The target is a UBC core domain-containing protein from Arthropoda.

Target sequence: MAAKDVVIPRNFVLLQELEDGQKGSADGCITWGPENDSDMSLSHWRAVIVGPAHTPYANHMYNVGVNCGHNYPDERPTVRFLSAIRLNGVNETTGAVDPNKYPALSRWQRHYTIKTVLMELRAAMAAVRGNARHGQQSRLATAFH

Starting minibinder sequence: MSNISYKNMTLADAYKLYGPYKKREGDKYYYQHTLRSGSIYRAVVEIDPKTKKAKSVEERRIN

This is the structural model for those sequences.
Amino acid sequence: MAAKDVVIPRNFVLLQELEDGQKGSADGCITWGPENDSDMSLSHWRAVIVGPAHTPYANHMYNVGVNCGHNYPDERPTVRFLSAIRLNGVNETTGAVDPNKYPALSRWQRHYTIKTVLMELRAAMAAVRGNARHGQQSRLATAFH
Amino acid sequence: MSNISYKNMTLADAYKLYGPYKKREGDKYYYQHTLRSGSIYRAVVEIDPKTKKAKSVEERRIN
Repeated sequence: MAAKDVVIPRNFVLLQELEDGQKGSADGCITWGPENDSDMSLSHWRAVIVGPAHTPYANHMYNVGVNCGHNYPDERPTVRFLSAIRLNGVNETTGAVDPNKYPALSRWQRHYTIKTVLMELRAAMAAVRGNARHGQQSRLATAFH
Repeated sequence: MSNISYKNMTLADAYKLYGPYKKREGDKYYYQHTLRSGSIYRAVVEIDPKTKKAKSVEERRIN
């Protein structure tokens, strides 16, 4: 059966995502929640991605900022790594995620969620081969602030 | 410009955030939605009739 288009207003969409975030992902490797719990617009979100095992990101947790604008979910969110990371499509200086490098962002659909984006970012991390310093956080990498 | 403040919210802003209201009592506009979890959330926006901007906004679960 094809999914029906149900237009849920922006803040109620984000309230659903808030409730989903209290549960976290099934494997516990991704969490998300509002950055400021008094912000009624639910625009600014903070997430944590656990670095996948057997990658350069192993044994680290990565903080990610997600901004849901006024037209969310009709428009994609913006995403920025707050932790230092070397990952394709992520600006090493600012942490900004280039939406053209991630299908969940470049081909955004209104039924996608914050979780959808975080899972795609983690999948990209999981696909990195080798043991280089890509996933390790260092003082030098975080000094871009 | 960052977040919409309660004192700057217009009915057009409320529509963008909450959709069409379910009920109006004078200057109070009631918005409600049942999430897929079964949680029912209500937003109540009270508009100042002189400025046409919100005097208060309350958003809470009601069940």

All structures and binding outcomes described here are computed predictions, and none has been measured.

## Mutant 1: L17F and Y18D

In the binder's first helix, L17 packs on target R10 and N11 and shares a backbone hydrogen bond with N11, while Y18 contacts N11 and F12. With L17F and Y18D, the binder is predicted to bind less tightly. No reliable pose emerges. Replacing an aromatic ring with a charge beside target F12 may be costly, but either edit could be responsible.

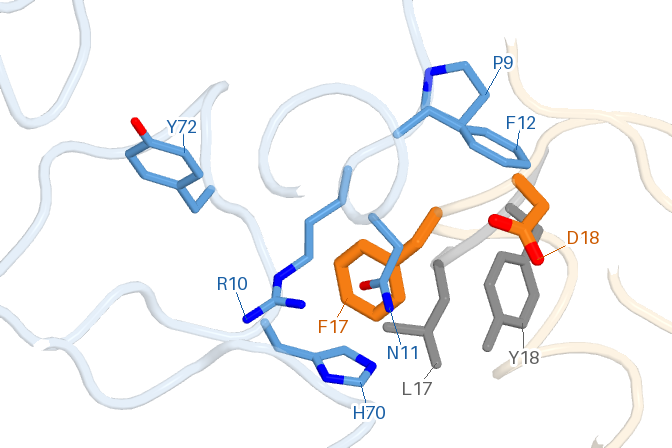
L17F and Y18D overlaid on the earlier pose near target R10, N11 and F12, with old side chains gray, new ones orange and target residues blue. Dashes in these pictures mark polar contacts in a single prediction; only those that persist from model to model count as bonds in the text.

## Mutant 2: S2N and L17D

Binder loop residue S2 has no lasting target contact, whereas L17 lies against target R10 and N11. If we introduce S2N and L17D, we see tighter predicted binding, and this mutant becomes the current lead. N2 packs on target H70, D17 keeps the backbone bond and packing with N11, and binder K16 gains a hydrogen bond to target N71. The effects of the two edits cannot be separated.

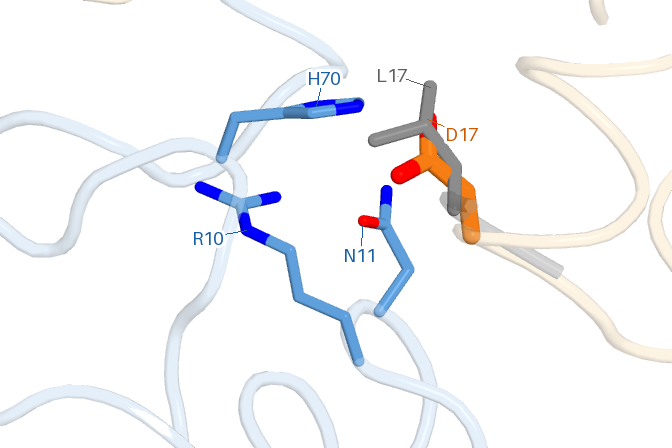
L17D beside target R10, N11 and H70.

## Mutant 3: Q32F

Q32, on the binder's second strand, only grazes target F12. Predicted binding by the Q32F mutant resembles that of the current lead, which is retained. The new ring also just brushes F12, so it seems poorly placed to add packing.

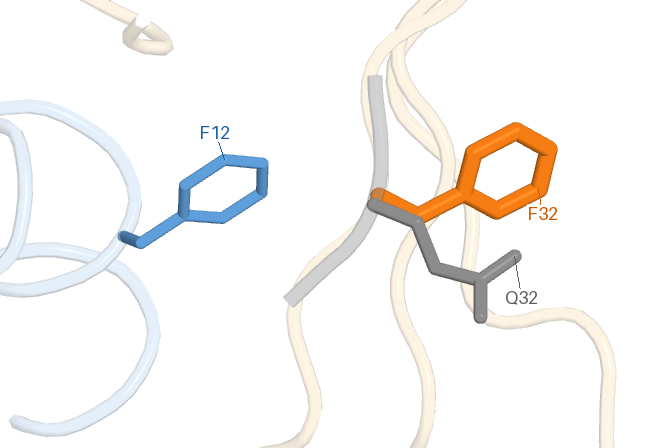
Q32F near target F12.

## Mutant 4: Q32L

Leucine now replaces binder Q32 at the fringe of target F12. With Q32L, the binder is expected to bind less tightly. The model cannot place it with confidence, and so marginal a contact does not explain why leucine fares worse than phenylalanine.

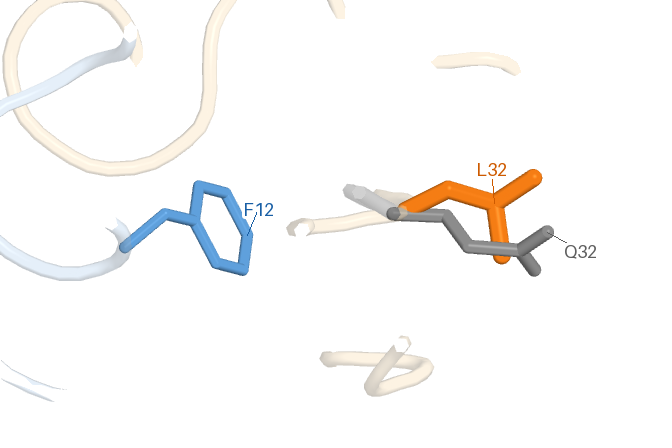
Q32L overlaid on the earlier pose near target F12.

## Mutant 5: R36K

Binder loop residue R36 packs on target Q16, hydrogen-bonds to it through the backbone, and forms a salt bridge with D20. Introducing R36K leaves predicted binding steady, and the edit is not kept. Lysine preserves the Q16 contacts without the salt bridge, suggesting that the bridge contributes little.

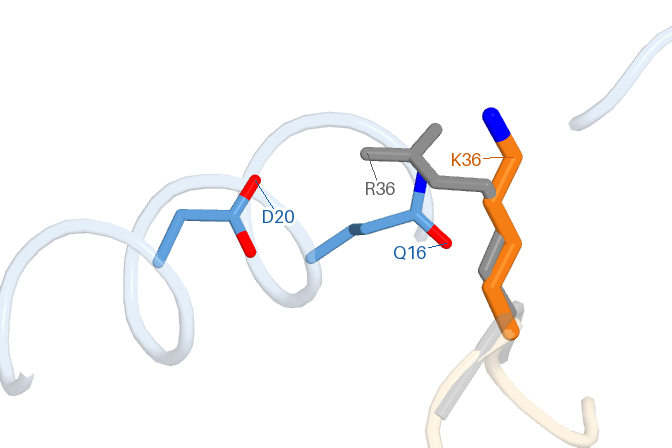
R36K beside target Q16 and D20.

## Mutant 6: Q32R

This edit puts a positive charge at binder position 32, where glutamine skims target F12. Modelled binding by the Q32R mutant is similar to that of the current lead, which stands. Arginine scarcely reaches F12 either, consistent with a peripheral position.

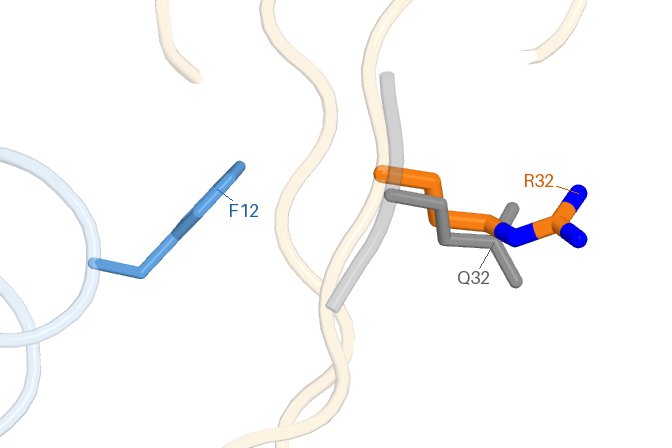
Q32R near target F12.

## Mutant 7: S37T

Binder loop residue S37 hydrogen-bonds to target E19. With S37T, the binder is predicted to bind about as tightly, so serine stays. Threonine makes the same bond, and its extra methyl group apparently matters little.

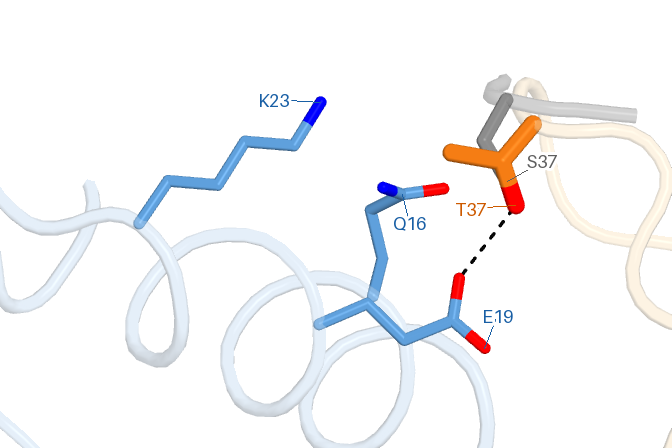
S37T with target Q16, E19 and K23.

## Mutant 8: Q32H and S39E

Binder Q32 borders target F12, and S39, on the third strand, hydrogen-bonds to target E19. If we introduce Q32H and S39E, predicted binding becomes far looser. No dependable pose is found. S39E plausibly turns a hydrogen bond into repulsion between carboxylates, although Q32H may contribute.

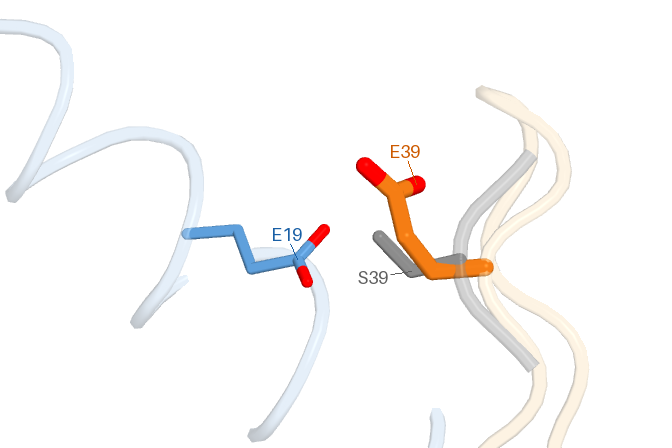
S39E overlaid on the earlier pose beside target E19.

## Mutant 9: Y18H and E59A

Binder Y18 packs on target N11 and F12, while E59, on the fourth strand, hydrogen-bonds to N11. Predicted binding by the Y18H/E59A mutant falls far behind that of the current lead. Its placement is uncertain. Histidine offers a smaller, more polar ring and alanine has no side-chain hydrogen bonding, so either edit could weaken the hold around target N11.

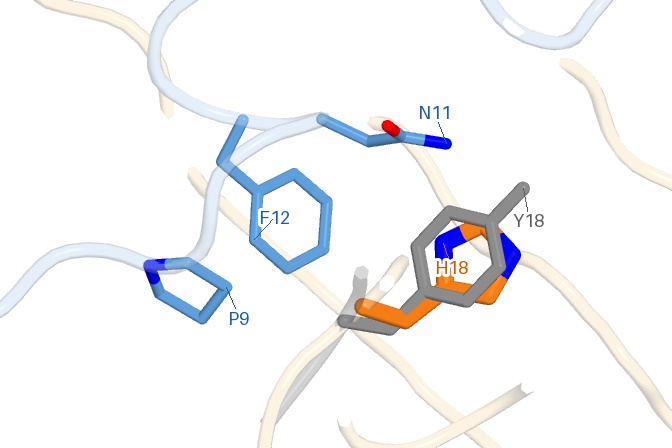
Y18H near target P9, N11 and F12.

## Mutant 10: R61E

R61, on the binder's fourth strand, makes only glancing contact with target E19. With R61E, the binder is computed to bind less tightly. No convincing pose results, perhaps because the reversed charge repels E19 even from the edge of the interface.

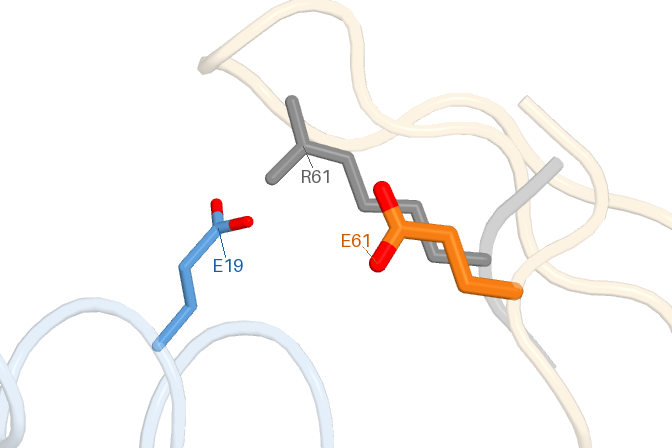
R61E near target E19.

## Mutant 11: K16R

Binder helix residue K16 packs on target H70 and N71 and hydrogen-bonds to N71. Introducing K16R gives tighter predicted binding, and this mutant becomes the current lead. Arginine gives up N71 but both packs on and hydrogen-bonds to H70. Its flat guanidinium group, rich in donors, may suit the histidine better than lysine's amine does.

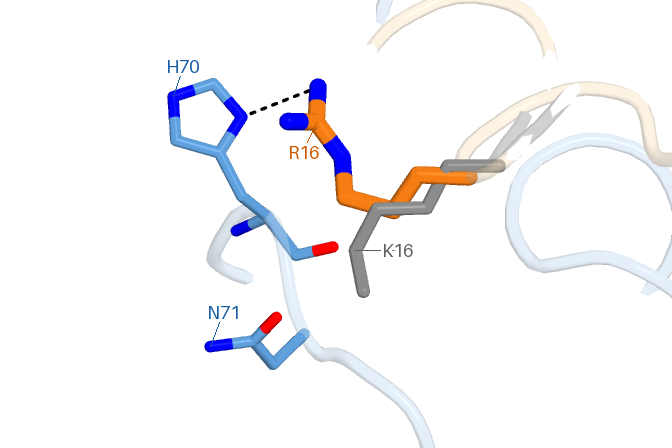
K16R beside target H70 and N71.

## Mutant 12: L35M

L35, on the binder's second strand, rests against F12, L15, Q16 and E19 of a target helix. Modelled binding by the L35M mutant trails that of the current lead. Methionine loses the E19 contact, although binder Y31 now packs on target F12 and binder E59 hydrogen-bonds to target N11. Branched leucine probably fits this surface better than a flexible, unbranched chain.

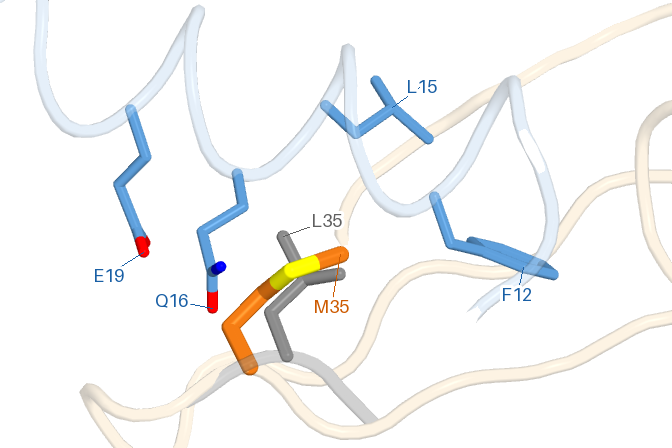
L35M against target F12, L15, Q16 and E19.

## Mutant 13: R16A and L35R

Binder R16 engages target H70, and L35 covers the patch around target F12 and L15. With R16A and L35R, the binder is predicted to bind far less tightly. It has no well-defined pose. One edit removes the side chain that bonds to H70 and the other brings charge to a nonpolar patch, so both are plausible causes.

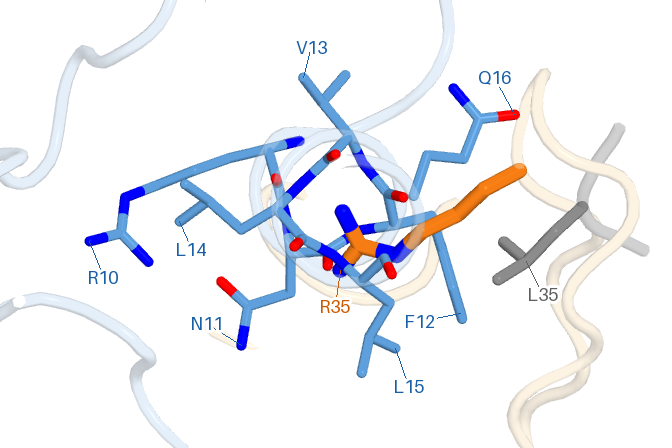
L35R overlaid on the earlier pose near target F12, L15 and Q16.

## Mutant 14: S39D

Binder S39 offers its hydroxyl to target E19. If we introduce S39D, we see looser predicted binding. Aspartate sits against E19, bringing like charges together, while binder L35 and E59 lose their packing on target F12 and L15, respectively. Repulsion probably unsettles the neighboring contacts, which also fits the result for the mutant containing S39E.

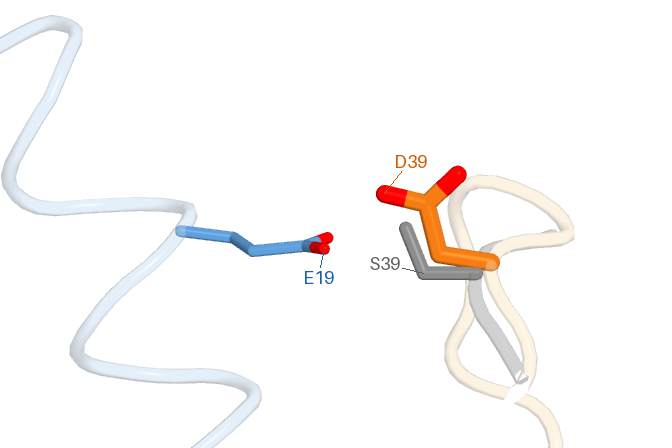
S39D beside target E19.

## Mutant 15: Y18F

This edit removes the hydroxyl from binder Y18, which lies on target N11 and F12. Predicted binding by the Y18F mutant falls short of that of the current lead. Phenylalanine keeps both contacts, and binder Y6 and E59 gain hydrogen bonds to the target's M40 backbone and N11, respectively. The hydroxyl seems to matter, but the contacts do not show why.

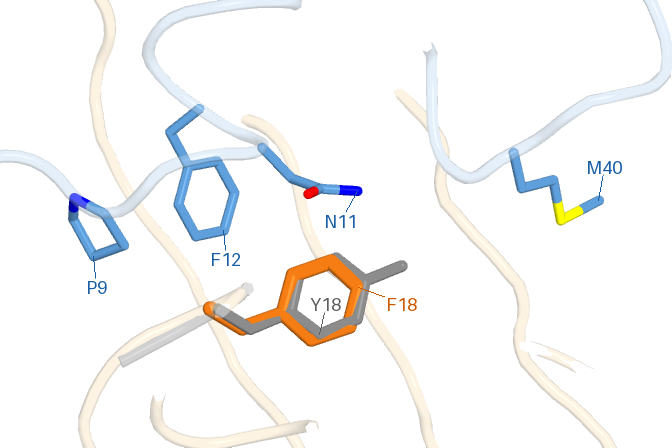
Y18F with target P9, N11, F12 and M40.

## Mutant 16: D17T

Binder D17 packs on target N11, and their backbones share a hydrogen bond. With D17T, the binder is expected to bind far less tightly. No trustworthy pose remains. Threonine's β-branching may disturb the helical backbone that meets N11. Aspartate's charge may also suit nearby target R10, although no salt bridge is seen.

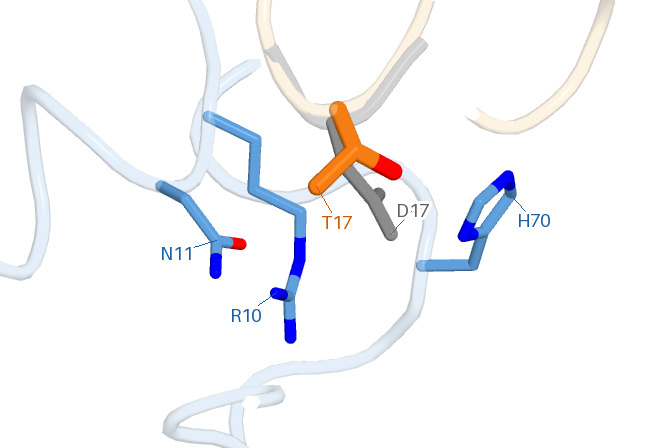
D17T near target R10, N11 and H70.

## Mutant 17: L35N

Asparagine replaces binder L35, which spans target F12, L15, Q16 and E19. Introducing L35N gives much looser predicted binding. The binder cannot be positioned reliably, probably because a polar amide is a poor partner for F12 and L15 despite its roughly similar shape.

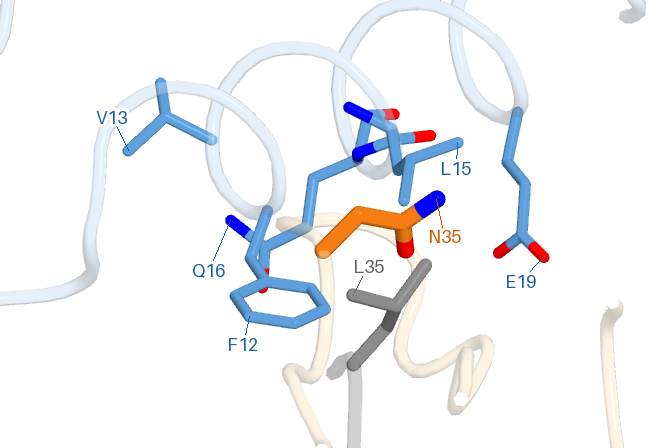
L35N overlaid on the earlier pose near target F12, L15, Q16 and E19.

## Mutant 18: L35A

Here binder L35, on the same target patch, is trimmed to a methyl group. Computed binding by the L35A mutant trails that of the current lead. Alanine only brushes target Q16, and binder S37 loses its bond to target E19. Binder Y31, Y41 and E59 gain contacts with target F12, Q16 and N11, respectively, but apparently cannot replace leucine's nonpolar bulk.

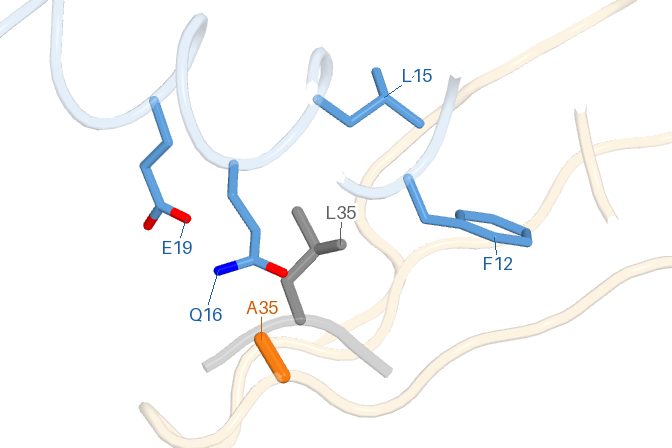
L35A opposite target F12, L15, Q16 and E19.

## Mutant 19: E59Q

In the current lead, binder E59 packs on target L15 and M40. With E59Q, the binder is predicted to bind far more tightly, and the edit is kept. Glutamine retains that packing and hydrogen-bonds to both target N11 and the M40 backbone. Its amide can donate as well as accept hydrogen bonds, and is probably easier to bury beside nonpolar residues than a carboxylate.

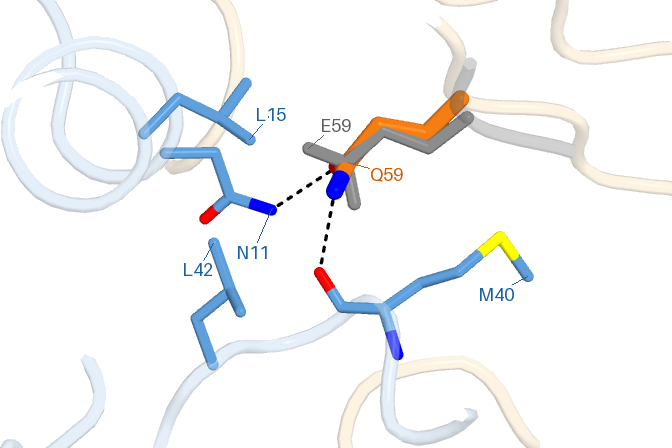
E59Q among target N11, L15, M40 and L42.

## What the target wants from a binder

The best design carries S2N, K16R, L17D and E59Q. It has a confidently modelled interface and is predicted to bind far better than the starting design.

Final sequence: MNNISYKNMTLADAYRDYGPYKKREGDKYYYQHTLRSGSIYRAVVEIDPKTKKAKSVEQRRIN

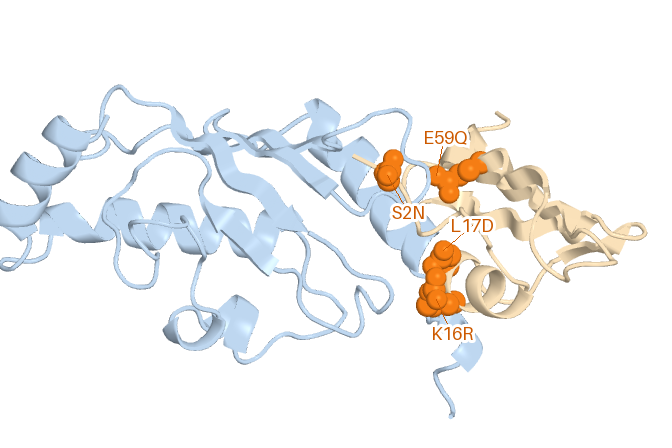
The final complex, with the target pale blue, the binder pale orange and the side chains that differ from the start as orange spheres.

The predictions favor covering target F12 and L15 with leucine at binder position 35, flanked by the rings of Y18, H33 and Y41. Around target N11 and M40, they favor neutral glutamine at binder position 59, accompanied by Y6, V57 and D17. Arginine is preferred to lysine at binder position 16, facing target H70.

Target E19 is best met by hydroxyl donors, supplied by binder S37, S39 and Y41. There is some latitude nearby, since the binder tolerates threonine at 37 and lysine at 36. Peripheral position 32 accepts phenylalanine or arginine without gain, but not leucine.

The predictions argue against acidic residues at binder positions 39 and 61 near target E19, against shrinking L35 or making it more polar or flexible, and against threonine at 17 or removing the Y18 hydroxyl.